# Mutating a nanobody against SUFU

The target is a bacterial Suppressor of fused protein (SUFU): MTKPQSVDSIFWQDAEPARLQRDRKEVSEFAPHLLYQEPDPSGGGEHIHGGWIGELPLWPFDRPAPEGLKELVGTNGLTVAVMYSAAHPMVPPTIFPVSVEPTPHEETQAAWHVAPGGSLCLLQSDGGWHPEASITELLAKAAGWHIEYALMKRGAIQEMSVRGIVTDPSFDHLVAECMRGGHEVPESPGIGGSIVTN

The starting nanobody (VHH) is: QVQLVESGGGLVQAGGSLRLSCAASGIISSIIVMGWYRQAPGKERELVAGIRVGDDYTYYADSVKGRFTISRDNAKNTVYLQMNSLKPEDTAVYYCAAASRDNLYNLYWGQGTQVTVSS

The two are predicted to dock like this:
Amino acid sequence: MTKPQSVDSIFWQDAEPARLQRDRKEVSEFAPHLLYQEPDPSGGGEHIHGGWIGELPLWPFDRPAPEGLKELVGTNGLTVAVMYSAAHPMVPPTIFPVSVEPTPHEETQAAWHVAPGGSLCLLQSDGGWHPEASITELLAKAAGWHIEYALMKRGAIQEMSVRGIVTDPSFDHLVAECMRGGHEVPESPGIGGSIVTN
Amino acid sequence: QVQLVESGGGLVQAGGSLRLSCAASGIISSIIVMGWYRQAPGKERELVAGIRVGDDYTYYADSVKGRFTISRDNAKNTVYLQMNSLKPEDTAVYYCAAASRDNLYNLYWGQGTQVTVSS
């Protein structure tokens, strides 16, 4: 039985069934602990266009994990809620951290890469998302955000990197250094020489 | 509130061409994507093409790649769909749609314009 379709509502999955099949295959391979959520119109008159909930891999990057990673963030990856938009894949899904909750102050500060309302800011510009891209690219960026958030909370960096840990290994050594000395984490500027004001 | 008005539909022989237009009006500053969907009788509405407002990045369904071109005139807030090498299978009502940054869960829809391709 297909779901009823009203004049004013459509799930993107009905308009793009091949894309749904692709997303499910790719996510199951990349992040086997993310569970697919069917579209659910019960959300207070809004349609929920499906998504994913669960745990990302801790270090899904194609390079060795730095020493001290599990001491910094623990043994589990970030738990996220991934919410598809009505216009998927033209508009990417929105990703919310669940096992880590940014503070209201952090949601207002650009350095933390969190939008008001708690979603992650994972794309650098309007042109950072390509509809043909895998959503696992966004999931990898969210896994990187998890690590940078922990570095920020320890004061090891002053702002999150523009390109993220996915592609930029420059913070890998900070993970190891953060764990060696307890109180020796430097208050160095983040990538790009930010100006510290508070 | 966004209003979308399509035009340019009609009857054409297979192998012919049509150009659809969609003019956006109202509170359009938050629109991030515009596009075209189509629905044949008895079928689900399907995505045909989309264009991202910020950088004009385009996206096409496999069934129309190489035949259809989406474009945008920023000065007129208008999106076009140039449809070439039309086939009877392209017969459908074509709907303009827009996505807003302020509400990612619902699309704005136009009224639709009929395209009929005869063999």
């Amino acid at each position: 039985m297909t779901k009823p379709q009203s004049v004013d509502s459509i799930f993107w999955q009905d308009a793009e069934p091949a894309r749904l099949q692709r997303d499910r295959k790719e996510v199951s391979e990349f992040a086997p602990h993310l569970l697919y959520q069917e579209p659910d119109p019960s959300g207070g008159g809004e349609h929920i266009h499906g998504g994913w909930i669960g745990e990302l891999p801790l270090w899904p990057f194609d390079r060795p994990a730095p020493e001290g990673l599990k001491e910094l963030v623990g043994t589990n990856g970030l738990t996220v809620a991934v919410m598809y938009s009505a216009a998927h894949p033209m508009v990417p899904p929105t990703i919310f951290p669940v096992s880590v909750e940014p503070t209201p102050h952090e949601e207002t500060q650009a350095a933390w890469h969190v939008a008001p309302g708690g979603s992650l800011c994972l794309l650098q510009s309007d042109g950072g998302w390509h509809p043909e891209a895998s959503i696992t690219e966004l999931l990898a960026k969210a896994a990187g955000w998890h690590i940078e958030y922990a570095l920020m909370k320890r004061g090891a960096i002053q702002e999150m990197s523009v390109r993220g840990i996915v592609t930029d290994p420059s913070f890998d050594h900070l993970v190891a250094e953060c764990m060696r000395g307890g109180h020796e984490v430097p208050e160095s500027p983040g990538i790009g020489g930010s100006i510290v004001t508070n | 509130q966004v209003q979308l008005v399509e035009s340019g539909g009609g009857l054409v022989q297979a192998g012919g061409s049509l150009r659809l237009s969609c003019a956006a009006s109202g509170i359009i500053s938050s629109i991030i994507v515009m596009g075209w969907y189509r629905q044949a009788p008895g079928k689900e509405r399907e995505l045909v093409a989309g264009i991202r407002v910020g950088d004009d990045y385009t996206y096409y369904a496999d069934s129309v790649k190489g035949r259809f071109t989406i474009s945008r005139d920023n000065a007129k807030n208008t999106v076009y769909l140039q449809m070439n090498s039309l086939k009877p299978e392209d017969t459908a009502v074509y709907y303009c749609a827009a996505a807003s940054r302020d509400n990612l869960y619902n699309l704005y829809w136009g009224q639709g314009t009929q395209v009929t391709v005869s063999s």

The site consists mostly of loops. The nanobody's binding loops CDR1 and CDR2 cover a hydrophobic patch at target Pro89, Met90 and Val91, and CDR2 also reaches target Trp129 through Glu132. CDR3 lies against target His49, Met83, Ala86 and Ala87, while the framework meets target Ile10, Ala15 and Glu16.

Numbering runs sequentially along each chain rather than by an antibody scheme, and residues belong to the nanobody unless marked as the target's. Every structure and outcome here is computed, with nothing measured. Each mutant is made from, and compared with, the best design so far, called the incumbent.

## Mutant 1

Problem: What happens with R52L in CDR2 and L107F in CDR3?

Solution: The mutant ranks far worse. In the incumbent, Arg52 hydrogen-bonds to the backbone of target Asp126 and Trp129, and Leu107 rests against target Ala86 and Ala87. A leucine side chain cannot make those bonds, which may matter, but no reliable pose emerges and neither mutation is isolated.

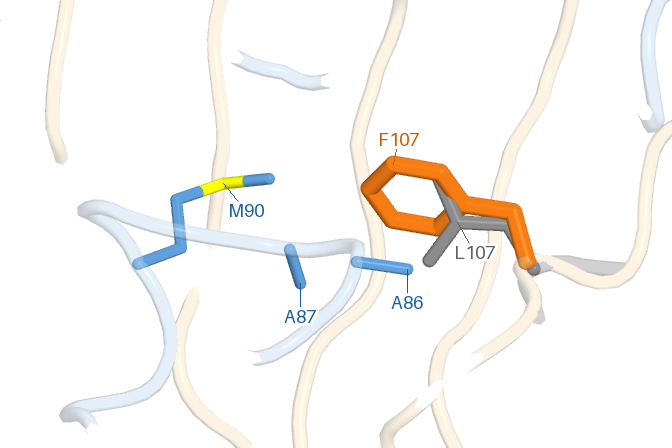
L107F beside target Ala86, Ala87 and Met90, with the old side chain gray, the new one orange and target residues blue. Dashes in these pictures mark polar contacts in a single prediction; a bond that most other predictions lack is treated as absent in the text.

## Mutant 2

Problem: How do G50W and R52M in CDR2 fare with A99V and L107V in CDR3?

Solution: They underperform badly in silico, leaving the binding mode unresolved. Arg52's hydrogen bonds are again forfeited, and tryptophan may not fit where Gly50 grazed target Met90. Any of the four could contribute.

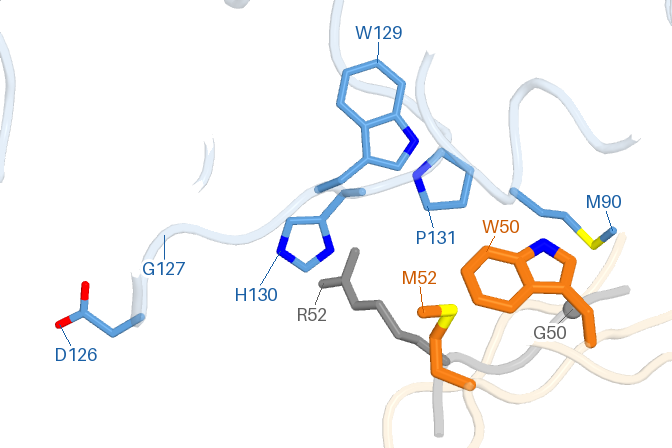
R52M and G50W near target Met90, Asp126 and Trp129.

## Mutant 3

Problem: What does A99L in CDR3 do alone?

Solution: It ranks about the same, so the incumbent stays. Leu99 packs against target Ala87 and Val91, which alanine hardly reached. Arg52 and Tyr105 also gain packing, but Leu107 loses target Ala87. The extra contact brings no clear predicted benefit.

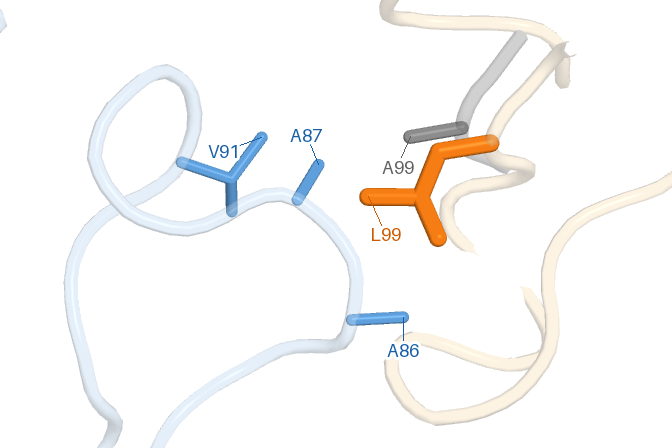
A99L beside target Ala86, Ala87 and Val91.

## Mutant 4

Problem: How does Y59M in CDR2 compare?

Solution: It is predicted to bind better and becomes the incumbent. Met59 keeps tyrosine's packing against target Pro89 and Met90 but gives up target Pro131 and Glu132. Meanwhile, Arg52 gains a hydrogen bond to the backbone of target Met90 and packs against target Pro131, and Tyr57 reaches target Met90. The slimmer, flexible methionine may let its neighbours settle around this hydrophobic patch.

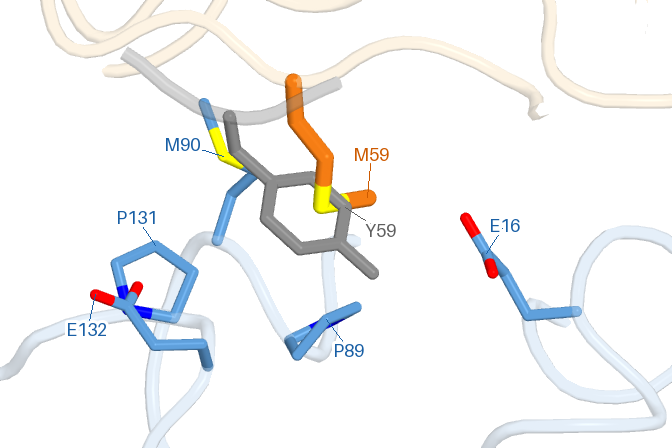
Y59M among target Pro89, Met90, Pro131 and Glu132.

## Mutant 5

Problem: What follows from I32R, Y57S, M59L and L107T, spread across all three CDRs?

Solution: The ranking is far worse, with no dependable pose. Arginine brings charge where Ile32 met target Val91, and serine removes the ring that covered target Met90 and Pro131. Lost hydrophobic packing is a plausible cause, though the four effects cannot be separated.

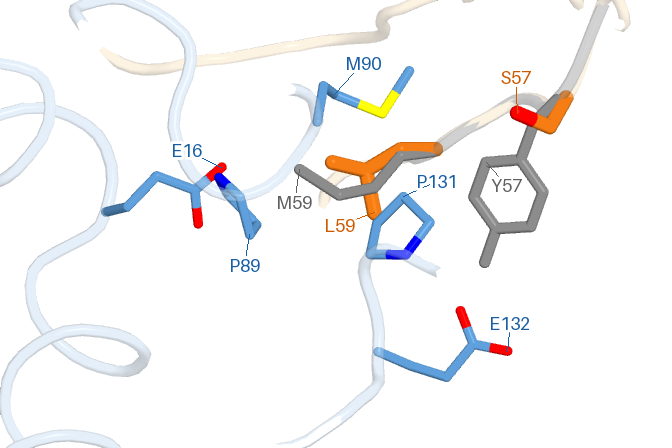
M59L and Y57S, overlaid on the earlier pose, near target Pro89, Met90 and Pro131.

## Mutant 6

Problem: Where does I51E in CDR2 with L107T in CDR3 rank?

Solution: It ranks worse. Leu107 packed against target Ala86, whereas the smaller, polar threonine only brushes target Val7 and Ala86. Glu51, like isoleucine, scarcely meets target Met90. The pose shifts, and Val33 and Arg52 gain packing. Either the thinner contact at 107 or the new charge could be responsible.

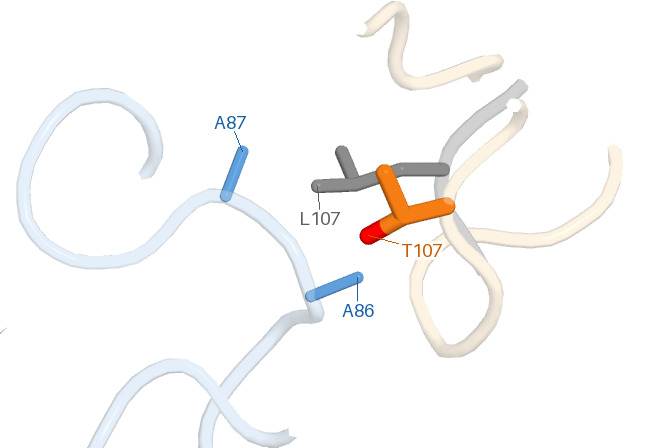
L107T beside target Ala86 and Ala87.

## Mutant 7

Problem: What comes of V33R in CDR1 with L104F in CDR3?

Solution: Predicted binding is far worse, and the nanobody cannot be placed reliably. Val33 lay against target Met90, and Leu104 shared a backbone hydrogen bond with target Ala86. Charge beside the methionine, or extra bulk near that bond, may disturb the fit.

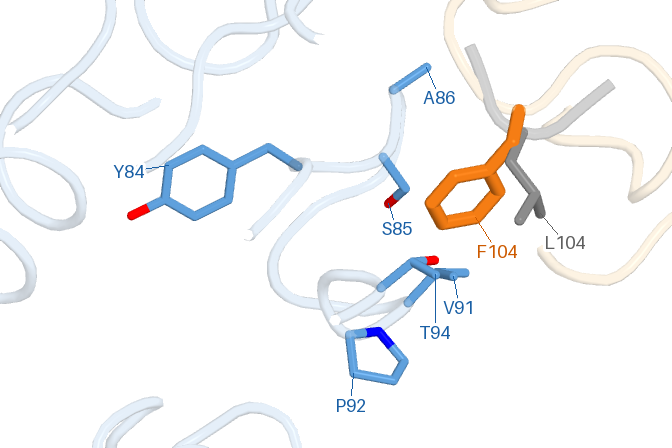
L104F, overlaid on the earlier pose, near target Tyr84, Ala86 and Val91.

## Mutant 8

Problem: What is the effect of I51L in CDR2?

Solution: The mutant roughly ties in silico and is not kept. Both isomers only graze target Met90, which may explain the tolerance. Elsewhere, Tyr105 loses its packing against target Ile48 at no evident cost.

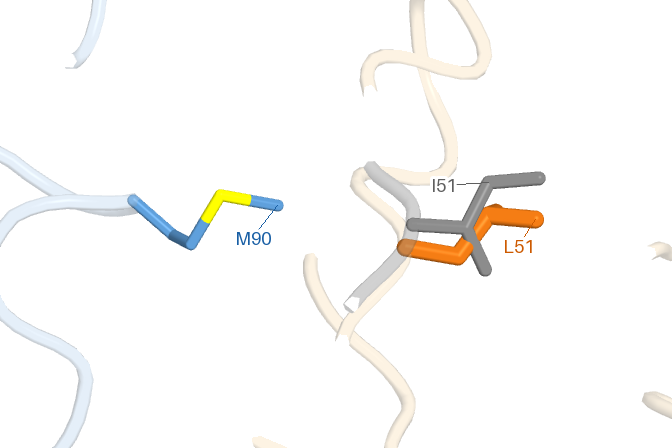
I51L beside target Met90.

## Mutant 9

Problem: How do G50R and I51R in CDR2 fare with Y105F and L107Y in CDR3?

Solution: Together they rank far worse, yielding no trustworthy pose. Gly50 and Ile51 sat at the edge of target Met90, where two long, charged arginines may be hard to accommodate. The CDR3 mutations also alter contacting residues, so the cause remains open.

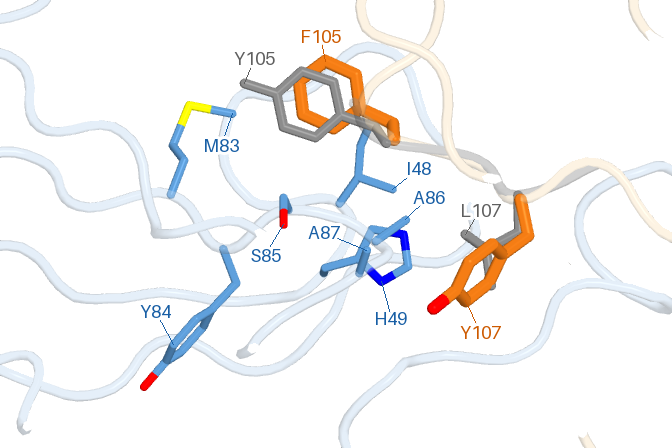
Y105F and L107Y, overlaid on the earlier pose, near target His49, Met83 and Ala86.

## Mutant 10

Problem: How does I32F in CDR1 perform?

Solution: It underperforms in silico. Both side chains pack against target Val91, so the contacts do not explain the drop. A branched aliphatic shape may suit this spot better than a flat ring.

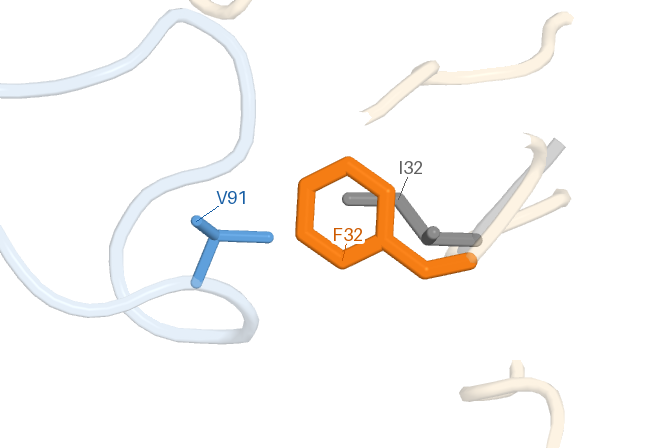
I32F beside target Val91.

## Mutant 11

Problem: What happens with G50S in CDR2 and L107F in CDR3?

Solution: The pair outperforms the incumbent in silico and is carried forward. Phe107 spans target Ala86 and Ala87, where leucine reached only the former, while Ser50 remains marginal to target Met90. Leu47 gains target Ala15, and Arg52 picks up packing against target Met90 as Val33 loses it.

A broad ring plausibly covers the small alanines well, although serine may contribute. In hindsight, R52L looks the likelier culprit in mutant 1.

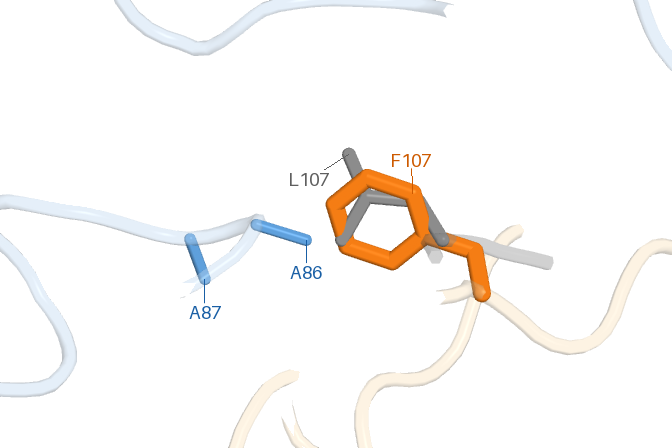
L107F beside target Ala86 and Ala87.

## Mutant 12

Problem: Where does M59P in CDR2 with Y105F in CDR3 rank?

Solution: It ranks far worse. Pro59 retains target Met90 but loses target Glu16 and Pro89. Phe105 keeps target His49 and Met83, including the backbone hydrogen bond to the histidine, but loses target Ile48 and Ser85. Val33 regains target Met90. Both mutated positions thus lose packing, and proline may also strain the backbone.

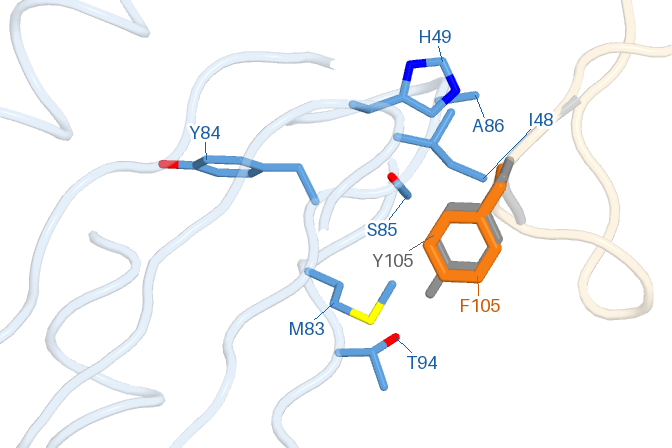
Y105F among target Ile48, His49, Met83 and Ser85.

## Mutant 13

Problem: What do Y57D in CDR2 and F107I in CDR3 do together?

Solution: The mutant is predicted to bind far worse, and its placement is uncertain. Tyr57 covered target Met90 and Pro131 and hydrogen-bonded to target Glu132, which aspartate might repel. Removing the ring over target Ala86 and Ala87 could add to the loss.

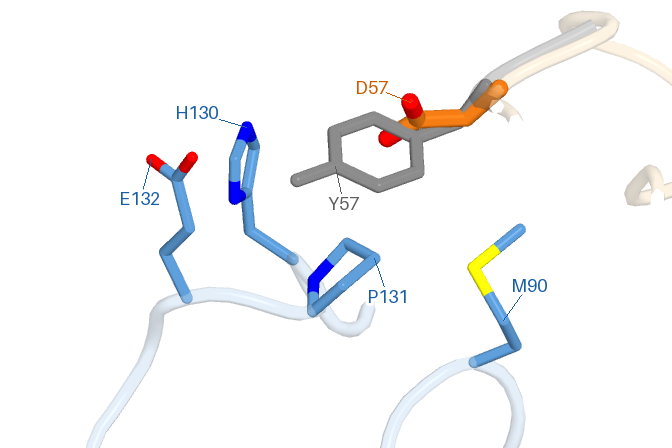
Y57D near target Met90, Pro131 and Glu132.

## Mutant 14

Problem: How does Y105V in CDR3 compare?

Solution: The ranking is essentially unchanged, and the incumbent stays. Valine gives up packing against target His49, Met83 and Ser85, yet keeps target Ile48 and the hydrogen bond from its own backbone to target His49. The aromatic ring therefore seems dispensable.

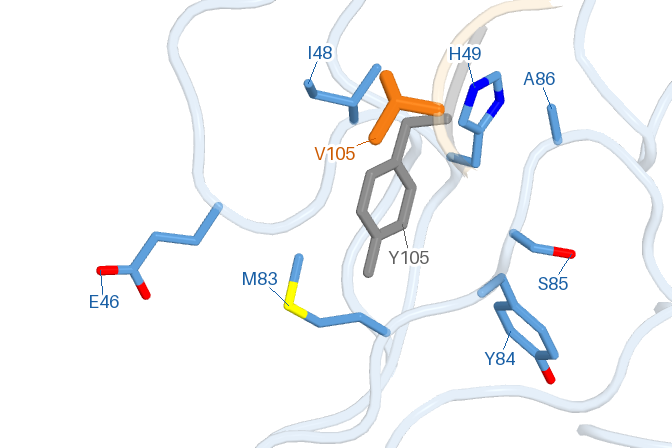
Y105V among target Ile48, His49, Met83 and Ser85.

## Mutant 15

Problem: What follows from I28T in CDR1 with A99L, N103D and Y105Q in CDR3?

Solution: This combination ranks better and becomes the incumbent. Gln105 keeps tyrosine's contacts with target Ile48, His49 and Met83, loses target Ser85, and adds a hydrogen bond to the backbone of target Tyr84. Leu99 and Leu104 now pack against target Val91. Positions 28 and 103 make no lasting contact before or after.

Since A99L alone was neutral earlier, glutamine's amide is an appealing explanation, but no mutant isolates it.

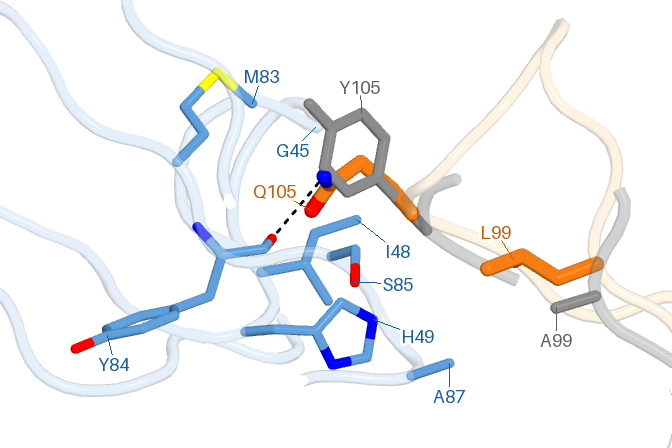
Y105Q and A99L near target His49, Met83, Tyr84 and Ala87.

## Mutant 16

Problem: How do S50I and Y57R in CDR2 fare with L99G and F107E in CDR3?

Solution: They underperform severely in silico, with no convincing pose. Charged residues replace the rings over target Met90, Pro131, Ala86 and Ala87, and glycine removes the side chain against target Val91. Stripping so much hydrophobic contact probably matters, though individual effects are unknown.

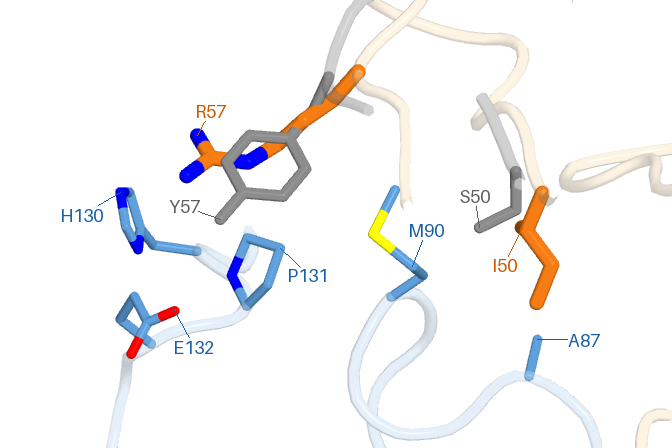
Y57R and S50I near target Met90, Pro131 and Glu132.

## What this target wants

The best design is mutant 15, which ranks far better than the start and has a confidently predicted interface. It carries I28T, G50S, Y59M, A99L, N103D, Y105Q and L107F.

Its sequence is: QVQLVESGGGLVQAGGSLRLSCAASGITSSIIVMGWYRQAPGKERELVASIRVGDDYTMYADSVKGRFTISRDNAKNTVYLQMNSLKPEDTAVYYCAALSRDDLQNFYWGQGTQVTVSS

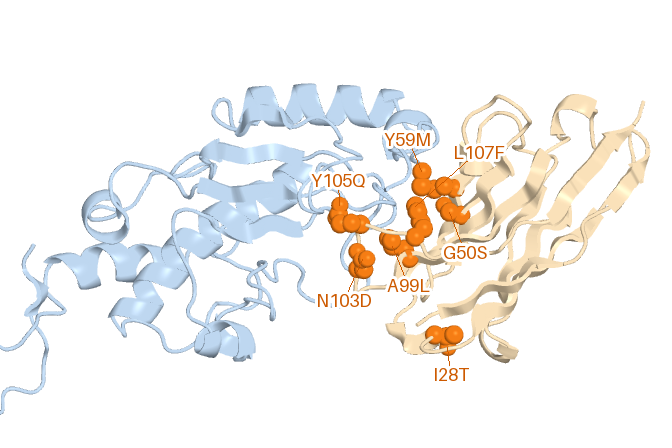
The final complex, with the target pale blue, the nanobody pale orange and side chains that differ from the start as orange spheres.

The predictions favor hydrophobic cover over the target's central loop: Ile32, Leu99 and Leu104 around target Val91, flexible Met59 against target Pro89 and Met90, and aromatic Tyr57 over target Met90 and Pro131. The best-ranked designs also lay Phe107 across target Ala86 and Ala87. Framework Tyr37, Arg45 and Trp109 surround target Ile10.

They also favor hydrogen bonds to the target's backbone, from Arg52 to target Met90 and Trp129, from Leu104's main chain to target Ala86, and from Gln105 to target Tyr84. Position 105 appears to need no ring, and position 51 tolerates leucine.

The clearest single mutation to avoid is I32F. On weaker evidence from combined mutations, the predictions disfavor replacing Arg52 or Tyr57, bulk at 50, proline at 59, small or charged residues at 107, and new charges beside target Met90 and Val91.